A tyrosine on a helix near the start of the chain was the most distinctive residue of this site, with leucines beside it and a more polar patch further along. The target was an endonuclease domain-containing protein from Cardiobacterium, and the binder was a 69-residue miniprotein. All structures and outcomes here were computed, with no assay behind them.

Target sequence: MRTRRNEKLQDYAQTLRHNMTDTERCLWQKIRGGQRGNIKFRRQYVIGNYIADFAAPEIHLIIELDGGQHAERQFYDQQRSLFLQSQGYRVLRFWNHDVLQRTDAVLAEILKYCAI

Starting binder: MSRREDFLEFLAEHGNAGDPKFIRLMRALGFTAEDIRLYEAARRESPDGFALDPDSPAYRELRERLRRR

Modelled complex:
């Protein structure tokens, strides 16, 4: 994989970190700083050709937030998921409305993977 | 090359065109609403949604708009 492409993805990830959605901010405020089991989460994490919404690389966990269904993007989402799984990651996906309206349930699900 | 032109070239080359985060990036980088409409049209002209077709009329118009700025 070319180093210049990775540098561009890192720059774009930084831009996304400075322009968080409300849902991203909500979840980030609850998981940052090791407050969930001393697990370090990162936001807008570059892996391969993708930028994951949140990742805890030490436990191979990725969290993806979804604002809506676009059936025409199923192939892209499937390729993304297959790649992340091939790198050893477990991917949790949550609807934006669940993060905003059922935050404790979302956090409880995430915590299942932060133990040990 | 401007940050917007560099970003568009990245999209055309790297097969990430289907990722909805790129609309957010376009807004953060100063693309206009019309620029974004052209991008969405260029995506539709690429059926797999990964890379933009350099021969797409929408893509060509978007590049021309950025060049004029």
């Amino acid at each position: 994989m070319r180093t210049r492409r990775n540098e561009k993805l890192q720059d774009y990830a930084q831009t996304l970190r400075h322009n968080m959605t409300d849902t991203e901010r909500c979840l980030w405020q609850k998981i940052r700083g090791g407050q969930r089991g001393n697990i370090k989460f990162r936001r807008q994490y570059v892996i391969g050709n993708y930028i994951a919404d949140f990742a805890a690389p030490e436990i191979h966990l990725i969290i993806e937030l979804d604002g809506g269904q676009h059936a025409e993007r199923q192939f892209y989402d499937q390729q993304r998921s297959l790649f992340l799984q091939s790198q050893g990651y477990r991917v949790l996906r949550f609807w934006n409305h669940d993060v905003l309206q059922r935050t404790d349930a979302v956090l409880a699900e995430i915590l299942k993977y932060c133990a040990i | 090359m401007s940050r917007r032109e560099d970003f568009l070239e990245f999209l055309a080359e790297h097969g990430n065109a289907g990722d909805p985060k790129f609309i957010r990036l376009m807004r953060a980088l100063g693309f206009t609403a019309e620029d974004i409409r052209l991008y969405e049209a260029a995506r539709r002209e690429s059926p797999d949604g990964f890379a933009l077709d350099p021969d797409s009329p929408a893509y060509r118009e978007l590049r021309e708009r950025l060049r004029r700025r």

In the starting model, binder F7, F10 and L25 surrounded that tyrosine, Y12. Binder D19, K21 and R24 formed salt bridges with target R80, D53 and E24, respectively.

The first step combined F10->Y, G18->T, P20->A and K21->L, and the variant was predicted to bind far worse. No reliable pose emerged. Binder K21, in helix 2, had hydrogen-bonded to target Q44 and the I51 backbone besides pairing with D53. Leucine can do none of this, which made it a plausible culprit, though the other mutations could have contributed.

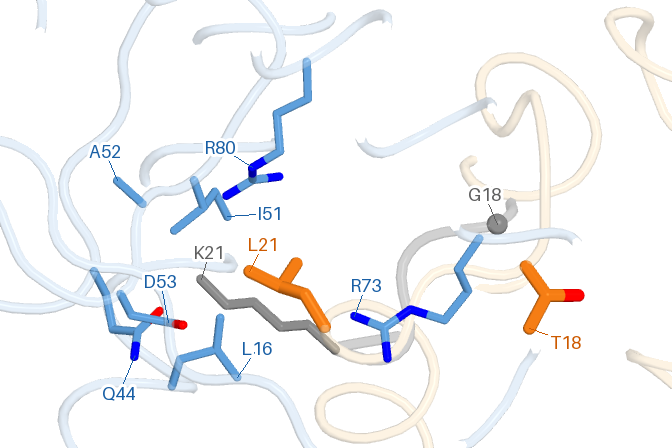
K21->L and G18->T near target Q44, I51, D53 and R73, with old side chains gray, new ones orange and target residues blue. Here and below, any dashes link polar atoms that lie close in one sampled model; the text counts only contacts that most of the models share.

With G15->P, in the loop after binder helix 1, the modelled complex was about as stable as before. The glycine had made no consistent contact, and the proline only grazed target R5 and N49. Nearby contacts shifted for no net benefit, so the parent sequence stayed.

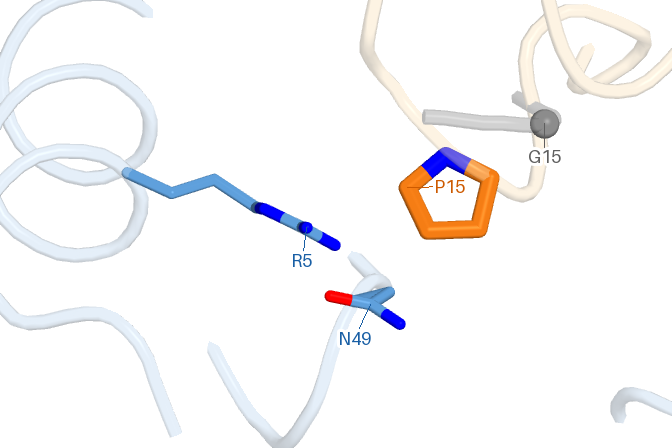
G15->P beside target R5 and N49.

Under F7->W and R24->K, predicted binding was worse. The tryptophan still lay against target Y12. The lysine, in helix 2, kept the salt bridge to target E24 and added one to D53, but lost arginine's contact with T21 and its hydrogen bond to the N19 backbone. Arginine's broad guanidinium may have suited this spot better, although the bulkier tryptophan could also have been responsible.

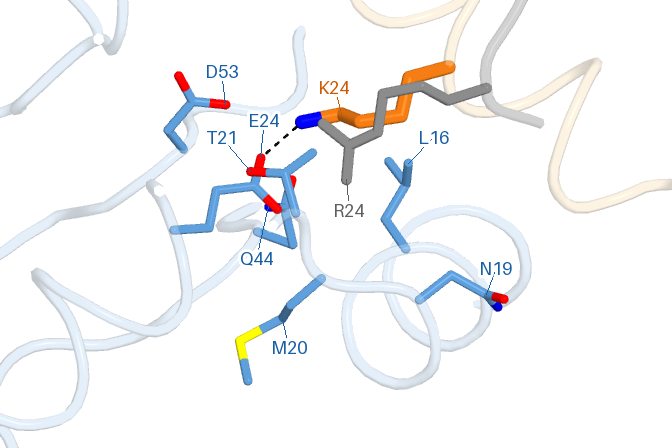
R24->K among target L16, N19, T21, E24 and D53.

Computationally, the binder carrying P20->Y and L25->I, both in helix 2, bound comparably to the parent sequence. The tyrosine kept proline's contact with target R73 and reached Q69, while the isoleucine held on to target Y12 and L16 but lost T15. A gain may have offset a loss, or neither mattered much. The pair was not kept.

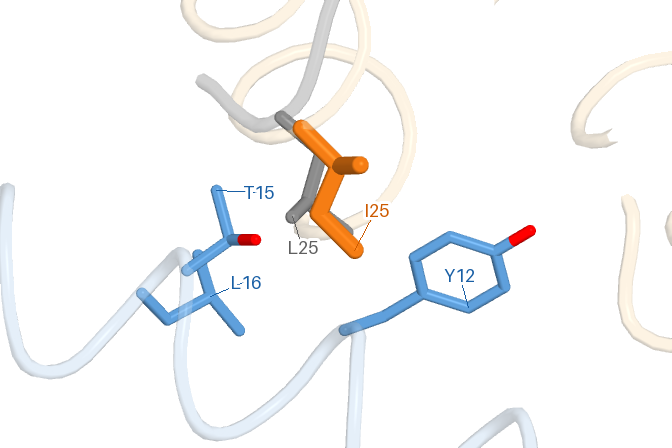
L25->I facing target Y12, T15 and L16.

Next came D6->E, G18->A, F22->S and F50->L, and this variant was predicted to bind better. Binder G18, in a loop, had only brushed target R73 and Y76, whereas alanine's methyl group rested against both. That was an appealing explanation, but the step did not isolate it. Binder position 6 stayed peripheral, position 22 stayed off the interface, and L50 lost the phenylalanine's contacts with target F75 and Y76. Even the salt bridge from binder D19 to target R80 dropped out. This became the parent sequence.

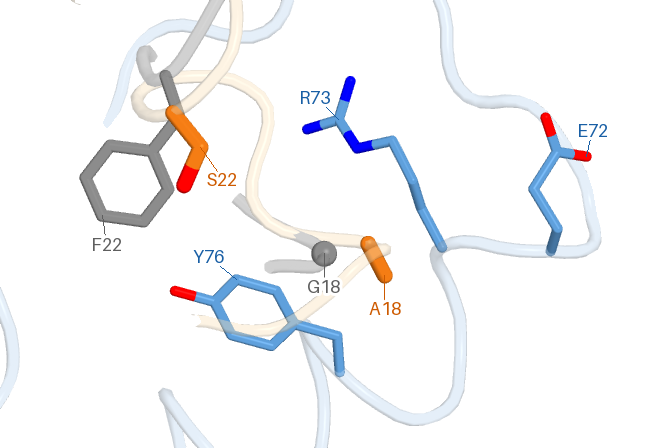
G18->A and F22->S, with target E72, R73 and Y76.

When G15->P was tried on this new background, the modelled complex became more stable. The proline itself made only glancing contact with target N49 and Y76. However, binder N16 regained a hydrogen bond to the target N49 backbone, binder D19 recovered its salt bridge, and binder L50 reached target Y76. Proline restricts the backbone and may have settled the loop. Since it had been neutral earlier, the benefit apparently depended on the surrounding sequence. It was carried forward.

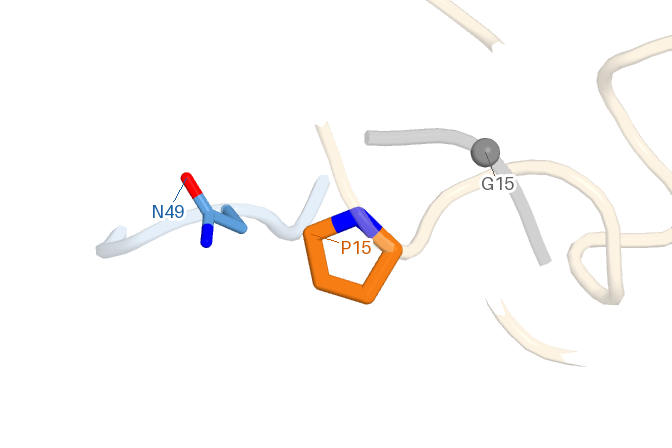
G15->P near target N49, with the old binder laid onto the new pose.

Under D48->S, predicted binding was essentially unaffected. Neither side chain at this binder loop position engaged the target, so removing the charge had little to act on, and the mutation was set aside.

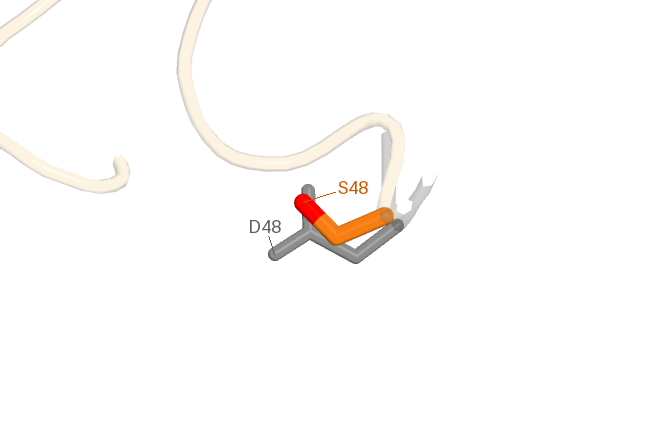
D48->S, with no target residue close enough to draw.

The binder carrying R3->H, D19->W, R24->H and L25->V compared very unfavorably with the parent sequence in the computation. It had no dependable pose. The mutations removed the binder side chains that had formed salt bridges to target D11, R80 and E24, and shortened the leucine lying across Y12, T15 and L16. Histidine is shorter than arginine and mostly uncharged, and tryptophan cannot replace a carboxylate, but the blame could not be divided.

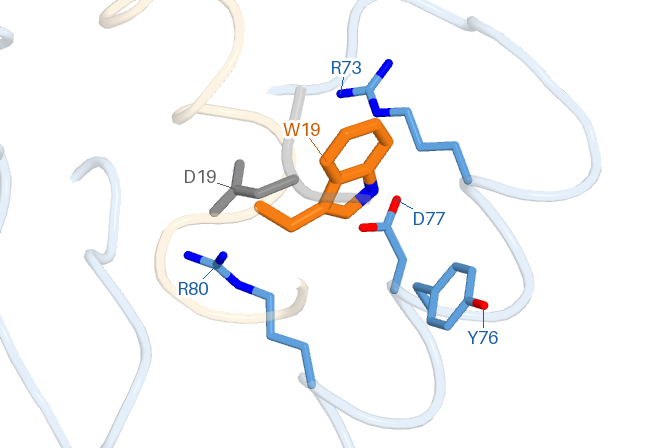
D19->W near target R73, Y76, D77 and R80.

The T32->S variant was predicted to bind about the same. This binder loop residue stayed clear of the target with or without its methyl group, and the parent sequence was retained.

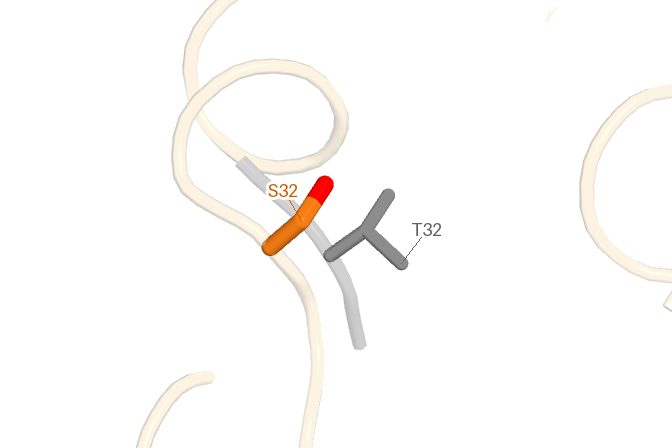
T32->S, with no target residue near enough to show.

With P20->Y alone, the modelled complex was much less stable. The tyrosine lay against target R80 instead of R73. Binder N16 and D19 lost their hydrogen bonds to target N49 and Y76, and binder A18 came away from Y76. The large ring seemed to disturb the neighboring loop. Because the same mutation had been tolerated alongside L25->I in the starting sequence, its cost probably depended on context.

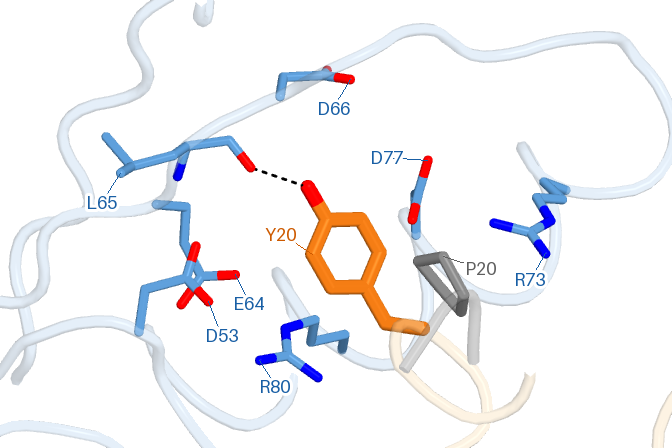
P20->Y among target D53, R73, D77 and R80.

Under N16->L and E64->R, predicted binding was better. The leucine gave up asparagine's hydrogen bond to the target N49 backbone and lightly touched target L9 and I51, both hydrophobic. Binder H14 now leaned on target L9 and N49, and binder K21 on I51, though binder R3 lost its salt bridge to D11. A snugger fit around the loop may have outweighed the lost polar bonds. Binder R64, in helix 4, made no lasting contact, but an effect of its reversed charge could not be excluded. Both mutations entered the parent sequence.

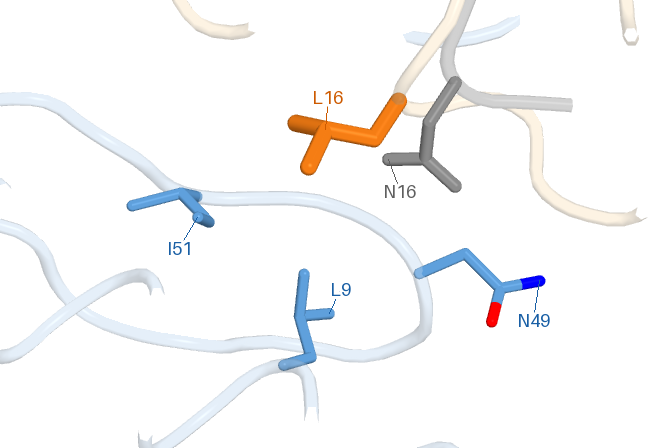
N16->L beside target L9, N49 and I51.

Computationally, the binder carrying F7->Y and P20->Q bound far less well than the parent sequence. The tyrosine still met target Y12, but the glutamine only skimmed L65 and R73, and binder P15 slipped off target N49. Losing proline's rigid ring at the start of helix 2 may have loosened this region, although the added hydroxyl at position 7 remained a suspect.

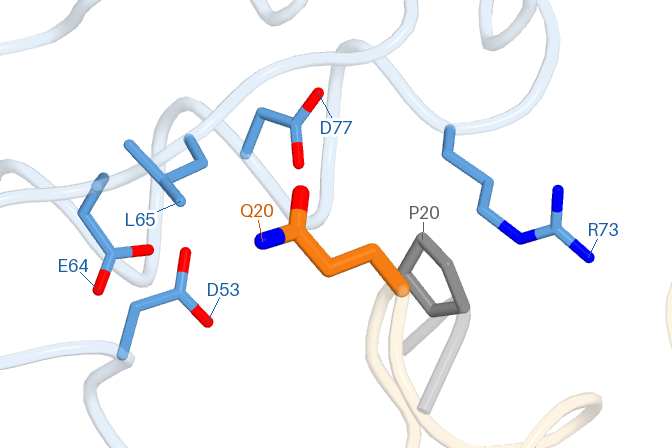
P20->Q near target E64, L65 and R73.

The variant with F10->Y and A18->M was predicted to bind far worse. In binder helix 1, the tyrosine kept target K8, L9 and Y12 but lost R5. The methionine left target Y76, where alanine had sat, for I51. Either a polar hydroxyl on the ring or a long side chain in the loop could have spoiled the fit.

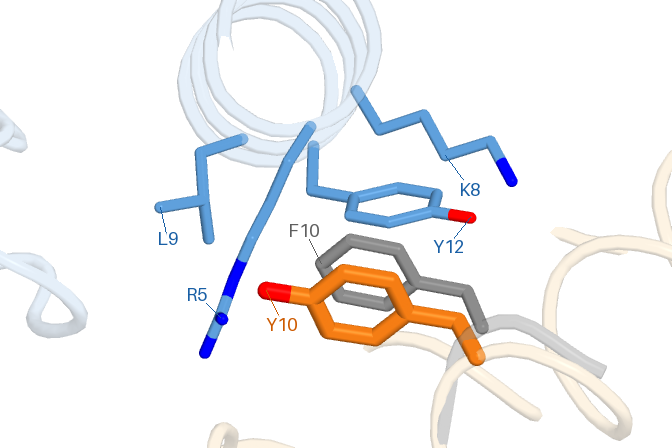
F10->Y against target R5, K8, L9 and Y12.

Given A18->L and L25->A, the modelled complex was much less stable. Leucine at binder position 18 still reached target Y76, but alanine at 25 lost target Y12 and T15 and scarcely reached L16. Uncovering that hydrophobic patch was the more visible damage, though crowding at 18 may have added to it.

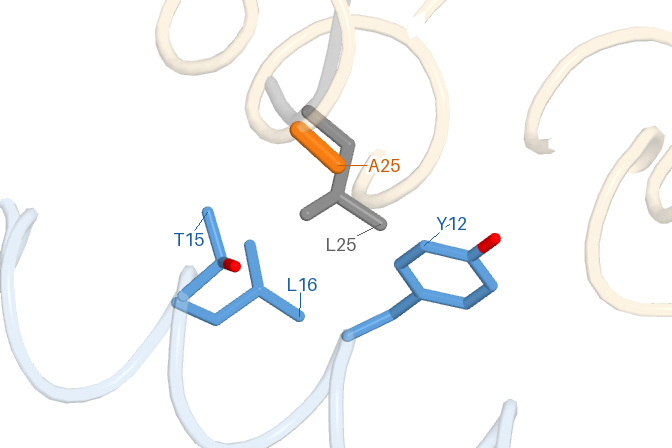
L25->A opposite target Y12, T15 and L16.

Under F7->Y and H14->E, predicted binding was far worse. Binder H14, in the loop, had rested against target L9 and hydrogen-bonded to N49. The glutamate traded these for a salt bridge with target R5, and binder K21 lost its nonpolar contact with I51. Neither that new ion pair nor the restored one between binder R3 and target D11 rescued the variant, perhaps because exposed salt bridges are often worth little. The tyrosine again stayed on target Y12, and its share of the loss was unresolved.

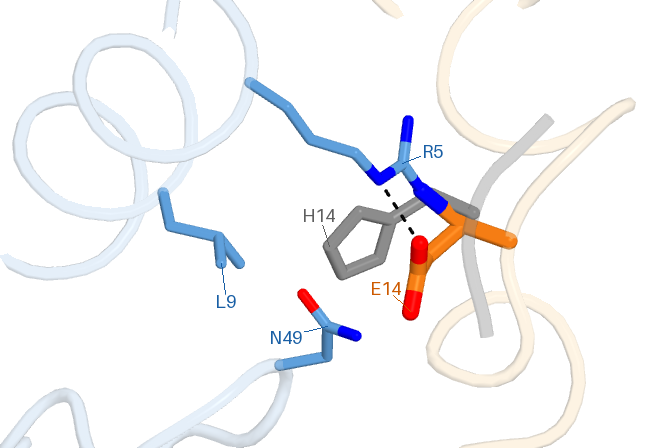
H14->E near target R5, L9 and N49.

The binder carrying R3->N, F7->R, H14->D and D19->Y fared far worse than the parent sequence in the computation. The pose shifted, binder positions 3, 7 and 14 no longer engaged the target, and binder F10 lost target R5, K8 and L9. Binder Y19 contacted target R73 and Y76 but had no charge to pair with R80. Replacing rings with charged groups probably helped to dislodge helix 1.

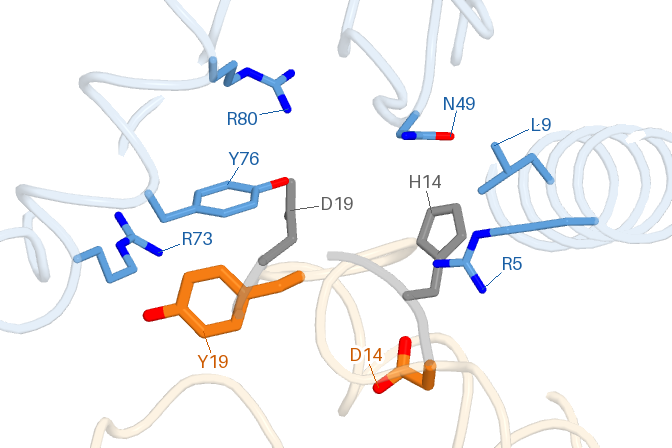
D19->Y and H14->D, with target R5, L9, N49, R73, Y76 and R80.

The best design overall carried D6->E, G15->P, N16->L, G18->A, F22->S, F50->L and E64->R. It was predicted to bind far better than the starting binder, with a confidently modelled interface.

Final binder: MSRREEFLEFLAEHPLAADPKSIRLMRALGFTAEDIRLYEAARRESPDGLALDPDSPAYRELRRRLRRR

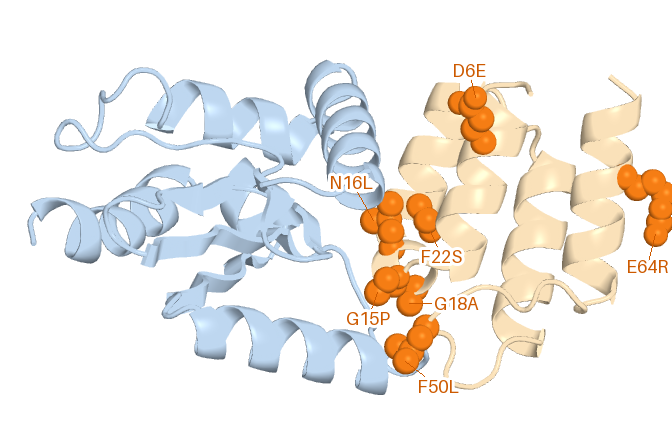
The final complex, with the target pale blue, the binder pale orange and side chains that differ from the start as orange spheres.

Taken together, the predictions favored hydrophobic cover for the target helix bearing L9, Y12 and L16, supplied by phenylalanines at binder positions 7 and 10 and a leucine-sized side chain at 25. They also favored keeping the binder's polar anchors: D19 for target Y76 and R80, K21 for Q44, D53 and the I51 backbone, and R24 for E24 and the N19 backbone. Between these regions, the preferred binder had H14 and P15 against target N49, leucine at 16, a small alanine at 18 against Y76, and proline at 20 against R73.

The modelling argued against tyrosine at binder position 7 or 10, acids at 14, bulk at 18, aromatics at 19, replacing P20 in the improved sequence, and shrinking L25. Most of those mutations were tested only in combination, so these were leanings rather than rules. Conservative or small substitutions away from the interface, at binder positions 32 and 48, made little predicted difference.